Notebook: nanobody variants against a DnaJ-annotated protein from Thalassotalea

The surface that this binder covers is a mixed one: greasy and aromatic side chains from several strands lie beside a helix, with charged residues and a short loop around them. It belongs to the target, a protein annotated as molecular chaperone DnaJ from an unclassified Thalassotalea; the sequence may be only one domain of it. The binder is a nanobody (VHH) of 112 residues. Both chains are numbered sequentially as shown.

Target: MKKLIPIPLLFSCVIPICFANNSIGFDSVADALSSLKEKQGTSFRTYSGWTVVNYTEDNYFVLWSFTPKSHAAHPSAIKRVLIENGNRFFINSSTLCQAEQQACEQLKTQIRNSNNDIYKVMDGDLSG
Starting binder: EVQLVESGGGLVQAGGSLRLSCVASGIHNFDFNMAWYRQPPGNERDWVATISYRRFRYADSVKGRFTVSRDNAKNTLYLQMNSLEPEDTATYYCWDILTYIWGQGTLVTVSS

Modelled complex:
Amino acid sequence: MKKLIPIPLLFSCVIPICFANNSIGFDSVADALSSLKEKQGTSFRTYSGWTVVNYTEDNYFVLWSFTPKSHAAHPSAIKRVLIENGNRFFINSSTLCQAEQQACEQLKTQIRNSNNDIYKVMDGDLSG
Amino acid sequence: EVQLVESGGGLVQAGGSLRLSCVASGIHNFDFNMAWYRQPPGNERDWVATISYRRFRYADSVKGRFTVSRDNAKNTLYLQMNSLEPEDTATYYCWDILTYIWGQGTLVTVSS
């Protein structure tokens, strides 16, 4: 019975470990940014040290934000998918934060607040 | 470096028309999540219009008179202002909704 060395685990780390983070689809912030630099049809902007990348895919608007080195939660990547459904507008956001837990929690709050601001401007209740 | 530059402002008589431009530089594949705001002299900044991916929205005070459009090849957002009134006198700003980048503004003065 020594068939196979028990390490089917050879496969071991493939799916569960090599599985991209379900929140942004990449294992690291660096991999996400690298992949986006090679993607055609993207718009890159730098603002206050943040790298912002946007594009359209399958009728969805996708916005990426990457922290600057000066940010307490650096490195982090935020992916927002903006979805229009009838007259309603939704943001599906995902985050990969590779910093300490407390900084990551503060970043999560910052993202929620900025998503609320985006909702105000895009949802059509913009009287001011 | 990303910059938004408005232009096309000036002095115009009531009933006239003006077209403002907002040129985005430092961006590849300009995507339109932009807004126009205006600040009347001595007052707060007011929302005018929004262009998002698939929506155009206007403040009630300008609806039917102002039209937002875009030219992707030129990375330019336009605000066509018709039937101008003295109350439309303001500095007009374009704003990138998703990055919070503002332009420098262009002054529109509508005389009686």

On the target, the strands supply Y47, V52, F61, L63, L82 and F89, along with the charged R45 and E84. The helix supplies S114, D117, I118, V121 and M122, and the loop G86 and N87. Structures and outcomes alike are computed: models generate each interface and a score predicts its binding, so nothing here is measured. The starting design has no confidently placed interface, so its contacts cannot be read. Each variant is made from the best design so far and compared with it.

1. The mutations are N29D in the first binding loop (CDR1) and T99E and Y100N in the third (CDR3). Following N29D, T99E and Y100N, the complex with the target is predicted to be less stable. The starting design remains the best so far. Neither model places these residues reliably, so contacts cannot explain the drop. One possibility is that the smaller, non-aromatic N100 offers less packing surface than Y100.

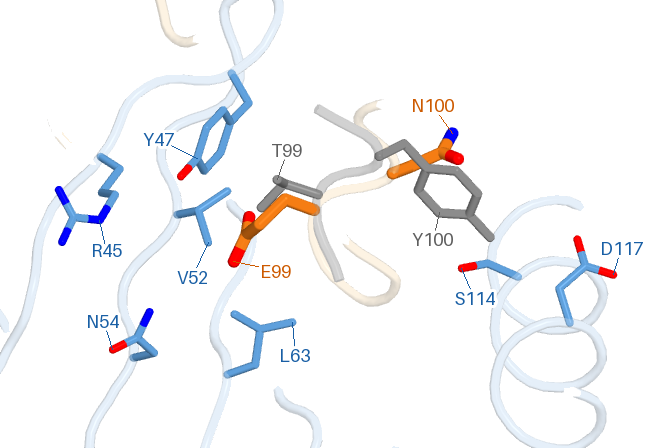
Close-up of T99E and Y100N near target residues Y47, V52, S114 and D117, with the old side chain gray, the new one orange and the target's residues blue. Here and below, any dashes link polar atoms that lie close in one sampled model; the text counts only contacts that most of the models share.

2. This variant carries D31S in CDR1 and R54G in the second loop (CDR2). Applied to this binder, D31S with R54G is predicted to be detrimental to binding the target, and neither mutation is kept. The pose is uncertain before and after. Both mutations remove a charged side chain, and R54G may also loosen the loop, since glycine is flexible.

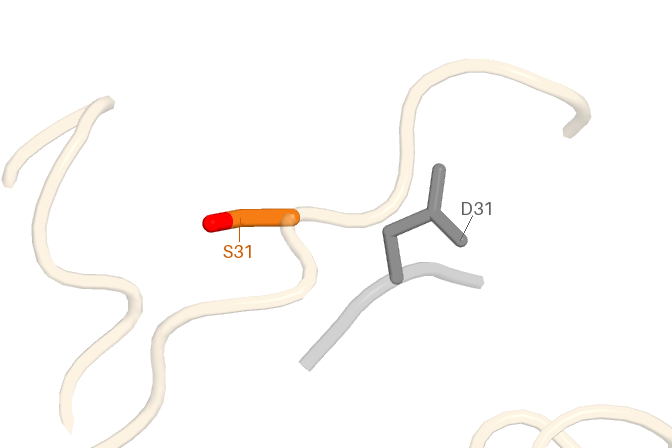
Close-up of D31S, with the old binder laid onto the new pose; no target residue is close enough to be drawn.

3. Four mutations come together: G26A and F30Y in CDR1, T50S and Y53H in CDR2. Predicted affinity class for G26A, F30Y, T50S and Y53H: unaltered. The best design so far stays as it was. Most of these swaps are modest in size or polarity, which may be why the set changes little, but without a trustworthy interface that remains a guess.

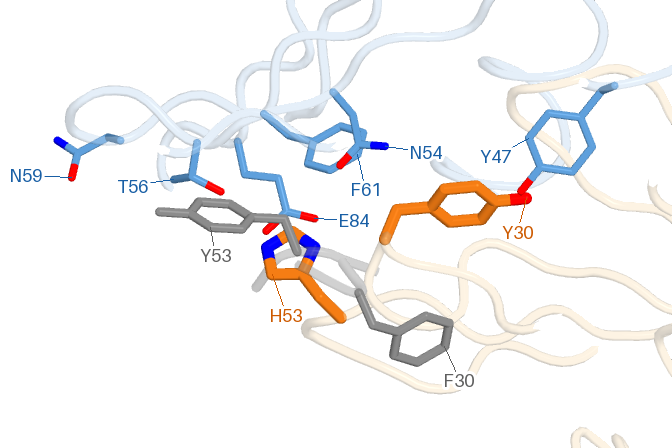
Close-up of Y53H and F30Y near target residues Y47, N59, F61 and E84.

4. T50S in CDR2 returns, now with D96P in CDR3. Following T50S and D96P, the complex with the target is expected to be less stable, and the pair is dropped. T50S also sits in the neutral set of variant 3, so suspicion leans towards D96P, though neither mutation is tested alone. Proline restricts the backbone and could disturb the loop's shape; no reliable contacts are available to check this.

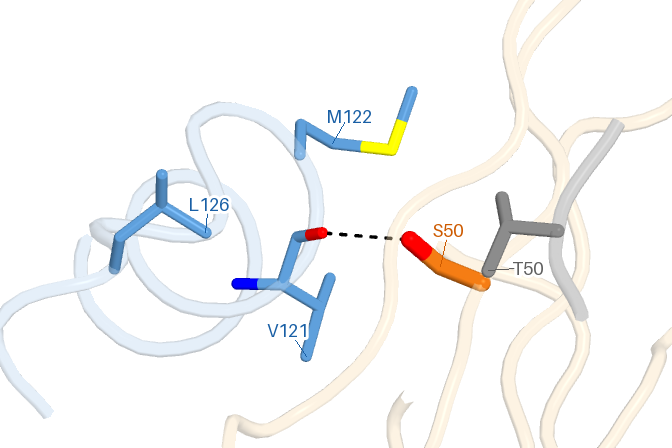
Close-up of T50S near target residues V121, M122 and L126.

5. The mutations are Y53N in CDR2 and I97R and I101P in CDR3. Applied to this binder, Y53N, I97R and I101P together are predicted to be detrimental to binding the target. The best design so far is unchanged. The modelled placement is too uncertain to assign a cause. Putting a charge in place of greasy I97 is a plausible cost, but the three effects cannot be separated.

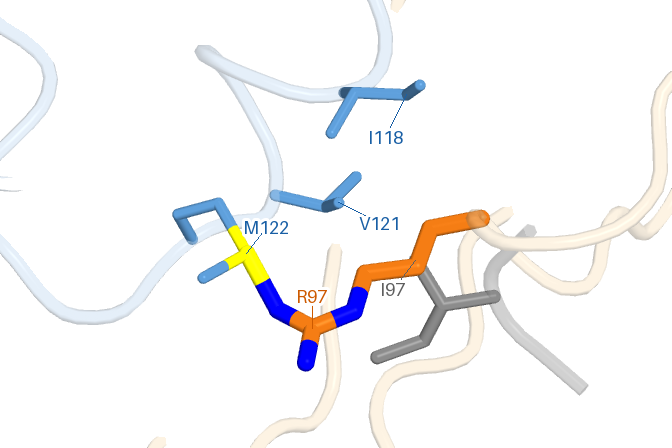
Close-up of I97R near target residues I118, V121 and M122.

6. G26I in CDR1, R55I in CDR2 and D96L in CDR3 replace a tiny residue and two charged ones with greasy side chains. Predicted affinity class for G26I, R55I and D96L: compromised. None is carried forward. The bulk of I26 may strain a turn that suits glycine, but the contacts are unresolved and the fault could lie with any of the three.

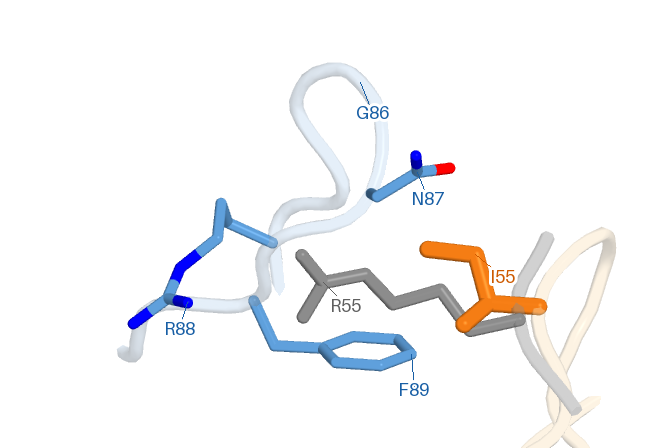
Close-up of R55I near target residues G86, N87, R88 and F89, with the old binder laid onto the new pose.

7. R55H in CDR2 is paired with D96Y in CDR3. Following R55H and D96Y, the complex with the target is modelled as less stable, so the best design so far stands. D96 has now been replaced by proline, leucine and tyrosine, each time in a losing set. Perhaps its negative charge helps hold the loop, but no dependable interface shows what it does.

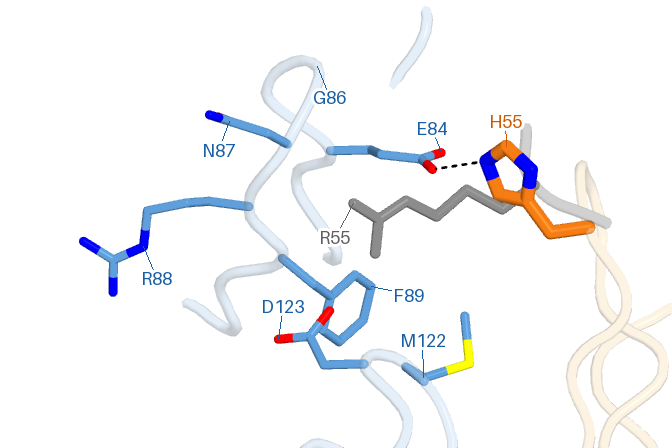
Close-up of R55H near target residues E84, N87, F89 and M122.

8. R55H appears again, this time with D31S in CDR1. Applied to this binder, D31S with R55H is predicted to be detrimental to binding the target. Both mutations are set aside. Each has now been in two losing sets, with different partners. Histidine is shorter than arginine and usually less charged, which may weaken its reach, though the uncertain pose cannot confirm it.

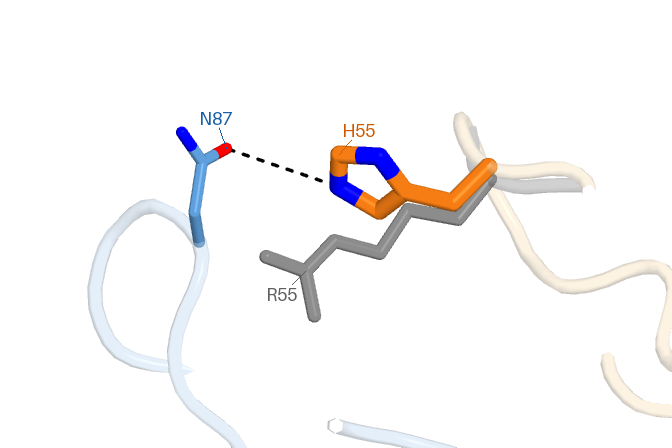
Close-up of R55H near target residue N87, with the old binder laid onto the new pose.

9. Four neighbours in CDR3 change at once: I97F, L98N, T99K and Y100R. Predicted affinity class for I97F, L98N, T99K and Y100R: compromised. The best design so far keeps its original CDR3. The stretch gains two positive charges and a polar asparagine, so it probably suits a greasy surface less well. No single mutation can be blamed, and the contacts are not readable.

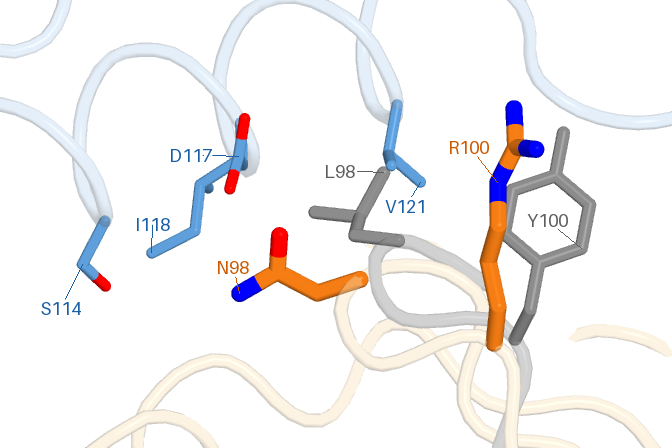
Close-up of L98N and Y100R near target residues S114, D117, I118 and V121, with the old binder laid onto the new pose.

10. The mutations are D31I in CDR1 and T99E in CDR3. Following D31I and T99E, the complex with the target is predicted to be less stable, and the best design so far is kept. One mutation removes a negative charge and the other adds one. T99E also features in variant 1, with the same direction of result, so a charge at position 99 may be unwelcome. The placement is still too vague to show why.

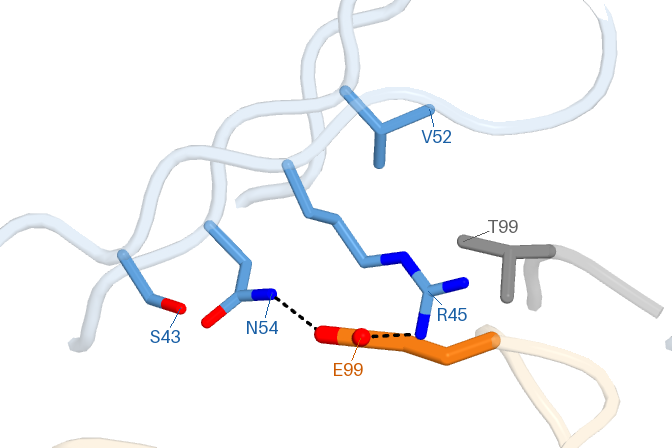
Close-up of T99E near target residues S43, R45, V52 and N54.

11. I27K in CDR1 joins L98G, T99S and I101L in CDR3. Applied to this binder, I27K, L98G, T99S and I101L are predicted to be detrimental to binding the target. Nothing is carried forward. L98G strips away a whole greasy side chain and may cost packing, but three other mutations accompany it and the model gives no firm contacts.

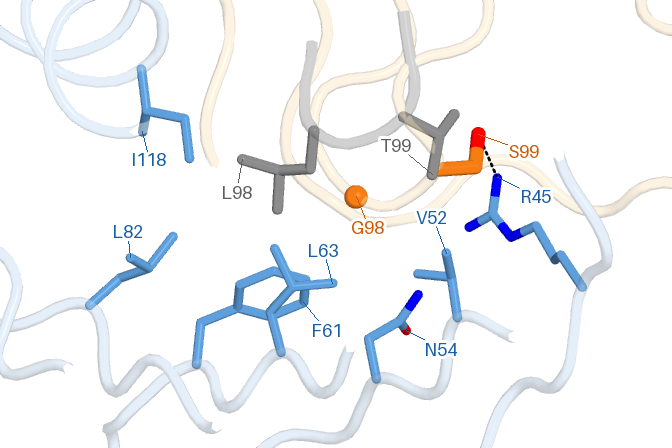
Close-up of L98G and T99S near target residues V52, F61, L63, L82 and I118.

12. This set spans all three loops: N33G in CDR1, R57S in CDR2, and Y100N and I101R in CDR3. Predicted affinity class for N33G, R57S, Y100N and I101R: compromised. The best design so far does not change. Three of the four new side chains are smaller than the old, so lost contact surface is a reasonable suspicion, though it cannot be seen in so uncertain a pose.

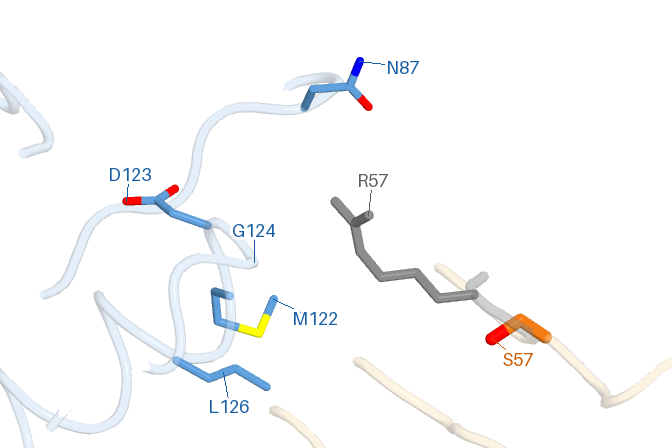
Close-up of R57S near target residues N87, M122, D123 and G124.

13. The mutations are N29P in CDR1, T50K in CDR2, and L98Y and Y100A in CDR3. Following N29P, T50K, L98Y and Y100A, the complex with the target is expected to be less stable. The set is discarded. Y100 has now given way to asparagine, arginine and alanine, always in losing company. Loss of its aromatic ring is one candidate cause; the contacts cannot settle it.

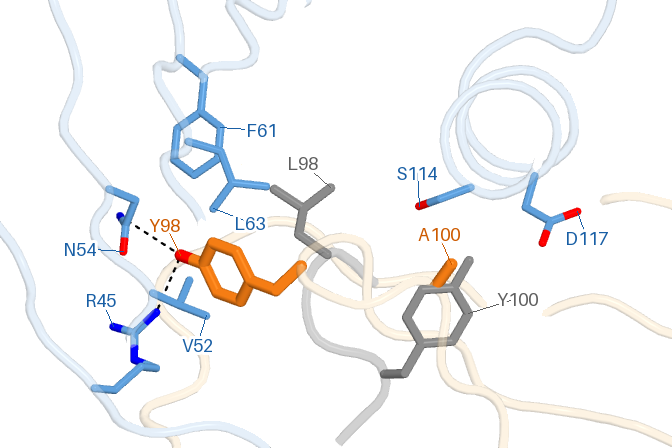
Close-up of L98Y and Y100A near target residues F61, L63, S114 and D117.

14. N33Y in CDR1 is combined with T99I in CDR3. Applied to this binder, N33Y with T99I is predicted to be strongly beneficial for binding the target, a large gain, and both mutations are carried forward. The interface is now confidently modelled. Y33 packs against the target's F61, L82, E84, F89 and M122 and hydrogen-bonds to E84, while I99 rests against Y47 and V52. An aromatic ring with a hydroxyl probably suits this greasy patch with an acid at hand. The pair is not separated, so the credit is shared.

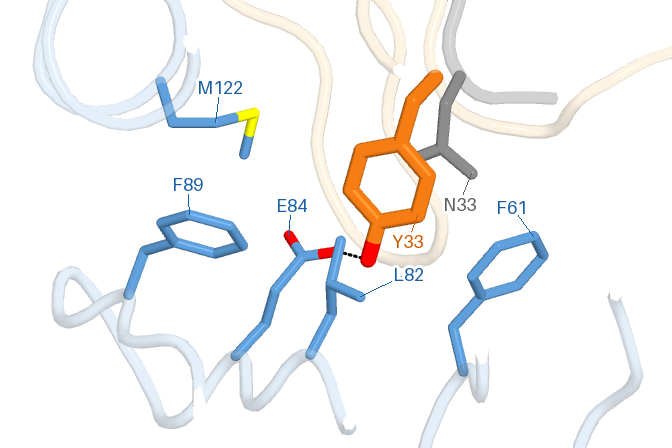
Close-up of N33Y near target residues F61, L82, E84, F89 and M122.

15. On this new background come F32R in CDR1 and Y53T in CDR2. Predicted affinity class for F32R and Y53T: compromised. The best design so far keeps F32 and Y53. There, F32 packs against the target's F61, whereas R32 finds no lasting contact. Y53 packs on T56 and N59; T53 loses that but keeps the backbone hydrogen bond to E84 and adds another. Nearby, T50 gains contacts with V121 and R57 with M122, while R54 loses a hydrogen bond to N59. The lost aromatic packing probably outweighs the gains.

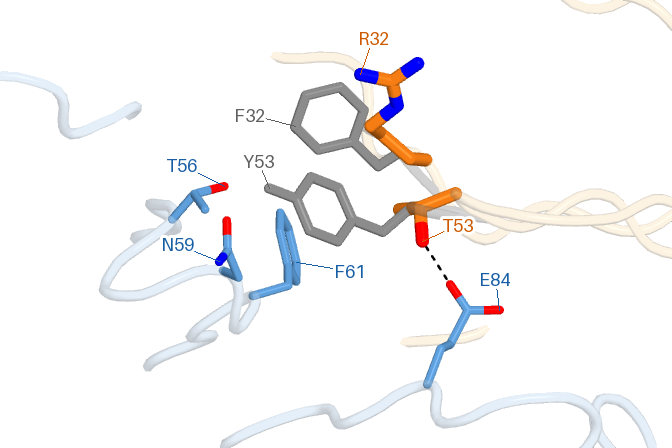
Close-up of Y53T and F32R near target residues T56, N59, F61 and E84.

16. The mutations are D31N in CDR1 and Y53L and R55I in CDR2. Following D31N, Y53L and R55I, the complex with the target is predicted to be more stable, and all three are carried forward. The cost is visible: D31 gives up a salt bridge with the target's R45, and R55 gives up one with E84 and a hydrogen bond to N87. In return, L53 packs on Y60 and F61, and I55 packs on E84 and N87 with a backbone hydrogen bond to E84. Greasy contact may repay the lost charge pairs. R55I also sits in the losing variant 6, on a different background.

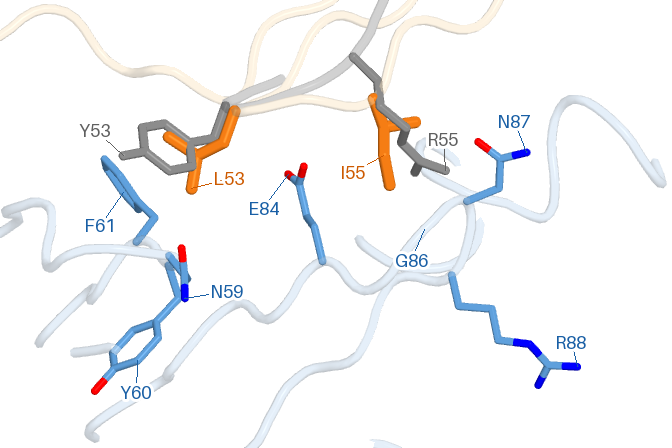
Close-up of R55I and Y53L near target residues Y60, F61, E84 and N87.

17. F32K in CDR1 comes with I97M in CDR3. Applied to this binder, F32K with I97M is predicted to be beneficial for binding the target, and both join the best design so far. K32 still packs on the target's F61, as F32 did. M97 keeps I97's contacts with I118 and V121 and adds M122, perhaps because methionine is longer and more flexible. Framework residue W47 also gains V121 and R57 gains M122, while L98 lets go of I118. The two mutations are not tested apart.

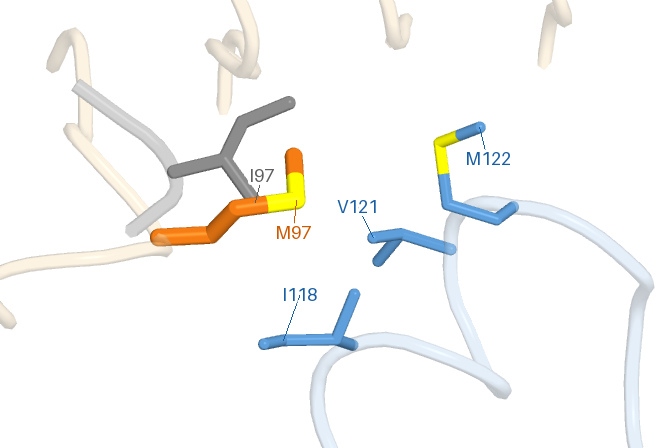
Close-up of I97M near target residues I118, V121 and M122.

18. F30I in CDR1 is joined by L53I, R54Q and F56E in CDR2. Predicted affinity class for F30I, L53I, R54Q and F56E: improved. All four are carried forward. I53 packs on the target's F61 where L53 packs on E84, and both make a backbone hydrogen bond to E84. Q54 keeps its own backbone bond there and packs on E84, but loses the side-chain hydrogen bond that R54 makes to E84's backbone. Positions 30 and 56 have no steady target contact before or after, so the contacts only partly explain the gain.

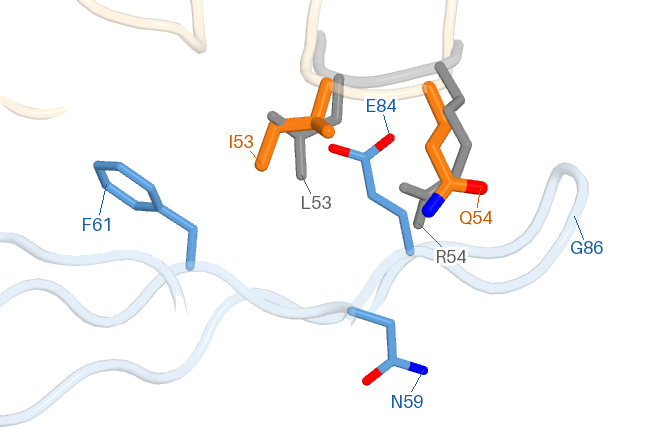
Close-up of L53I and R54Q near target residues N59, F61, E84 and G86.

The last variant is the best design overall, predicted to bind far better than the start, with a confidently modelled interface.

Final binder: EVQLVESGGGLVQAGGSLRLSCVASGIHNINKYMAWYRQPPGNERDWVATISIQIERYADSVKGRFTVSRDNAKNTLYLQMNSLEPEDTATYYCWDMLIYIWGQGTLVTVSS

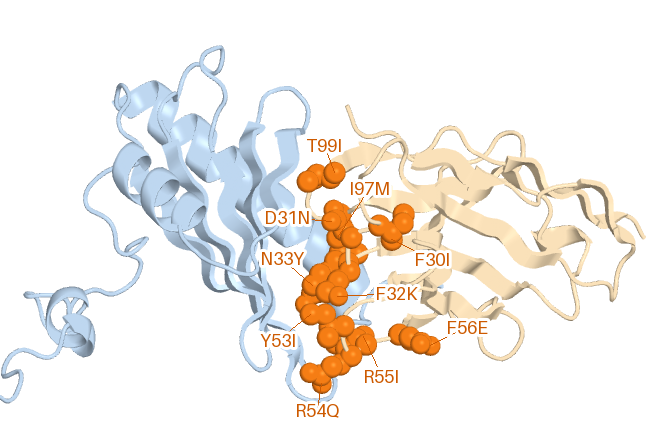
The whole final complex, target pale blue and binder pale orange, with the side chains that differ from the start as orange spheres.

What this target wants, as far as the predictions favor anything, is a greasy, partly aromatic binding face with a few well-placed polar groups. In CDR1, Y33 covers F61, L82, F89 and M122 while hydrogen-bonding to E84. In CDR3, position 99 favors a greasy side chain against Y47 and V52: isoleucine appears in the large gain, whereas glutamate, lysine and serine appear only in losing sets. M97 and L98 fill the greasy ground around I118, V121, M122, F61, L63 and L82, and arginine at 97 or asparagine, glycine or tyrosine at 98 is best avoided. W95 and Y100 meet D117, and every replacement of Y100 tried falls in a losing set.

In CDR2, a branched greasy residue at 53 and isoleucine at 55 suit the final background, lying along F61, E84 and N87, while T50 and R57 hydrogen-bond to the backbone of V121, N87 and M122. At 32, lysine keeps contact with F61 where arginine loses it. D96 touches no target residue in the final model, yet its replacements all accompany losses, so it is safer left alone. Nearly all these mutations were tried in company, and many of the losses come from models without a reliable pose, so these are leanings to test one mutation at a time.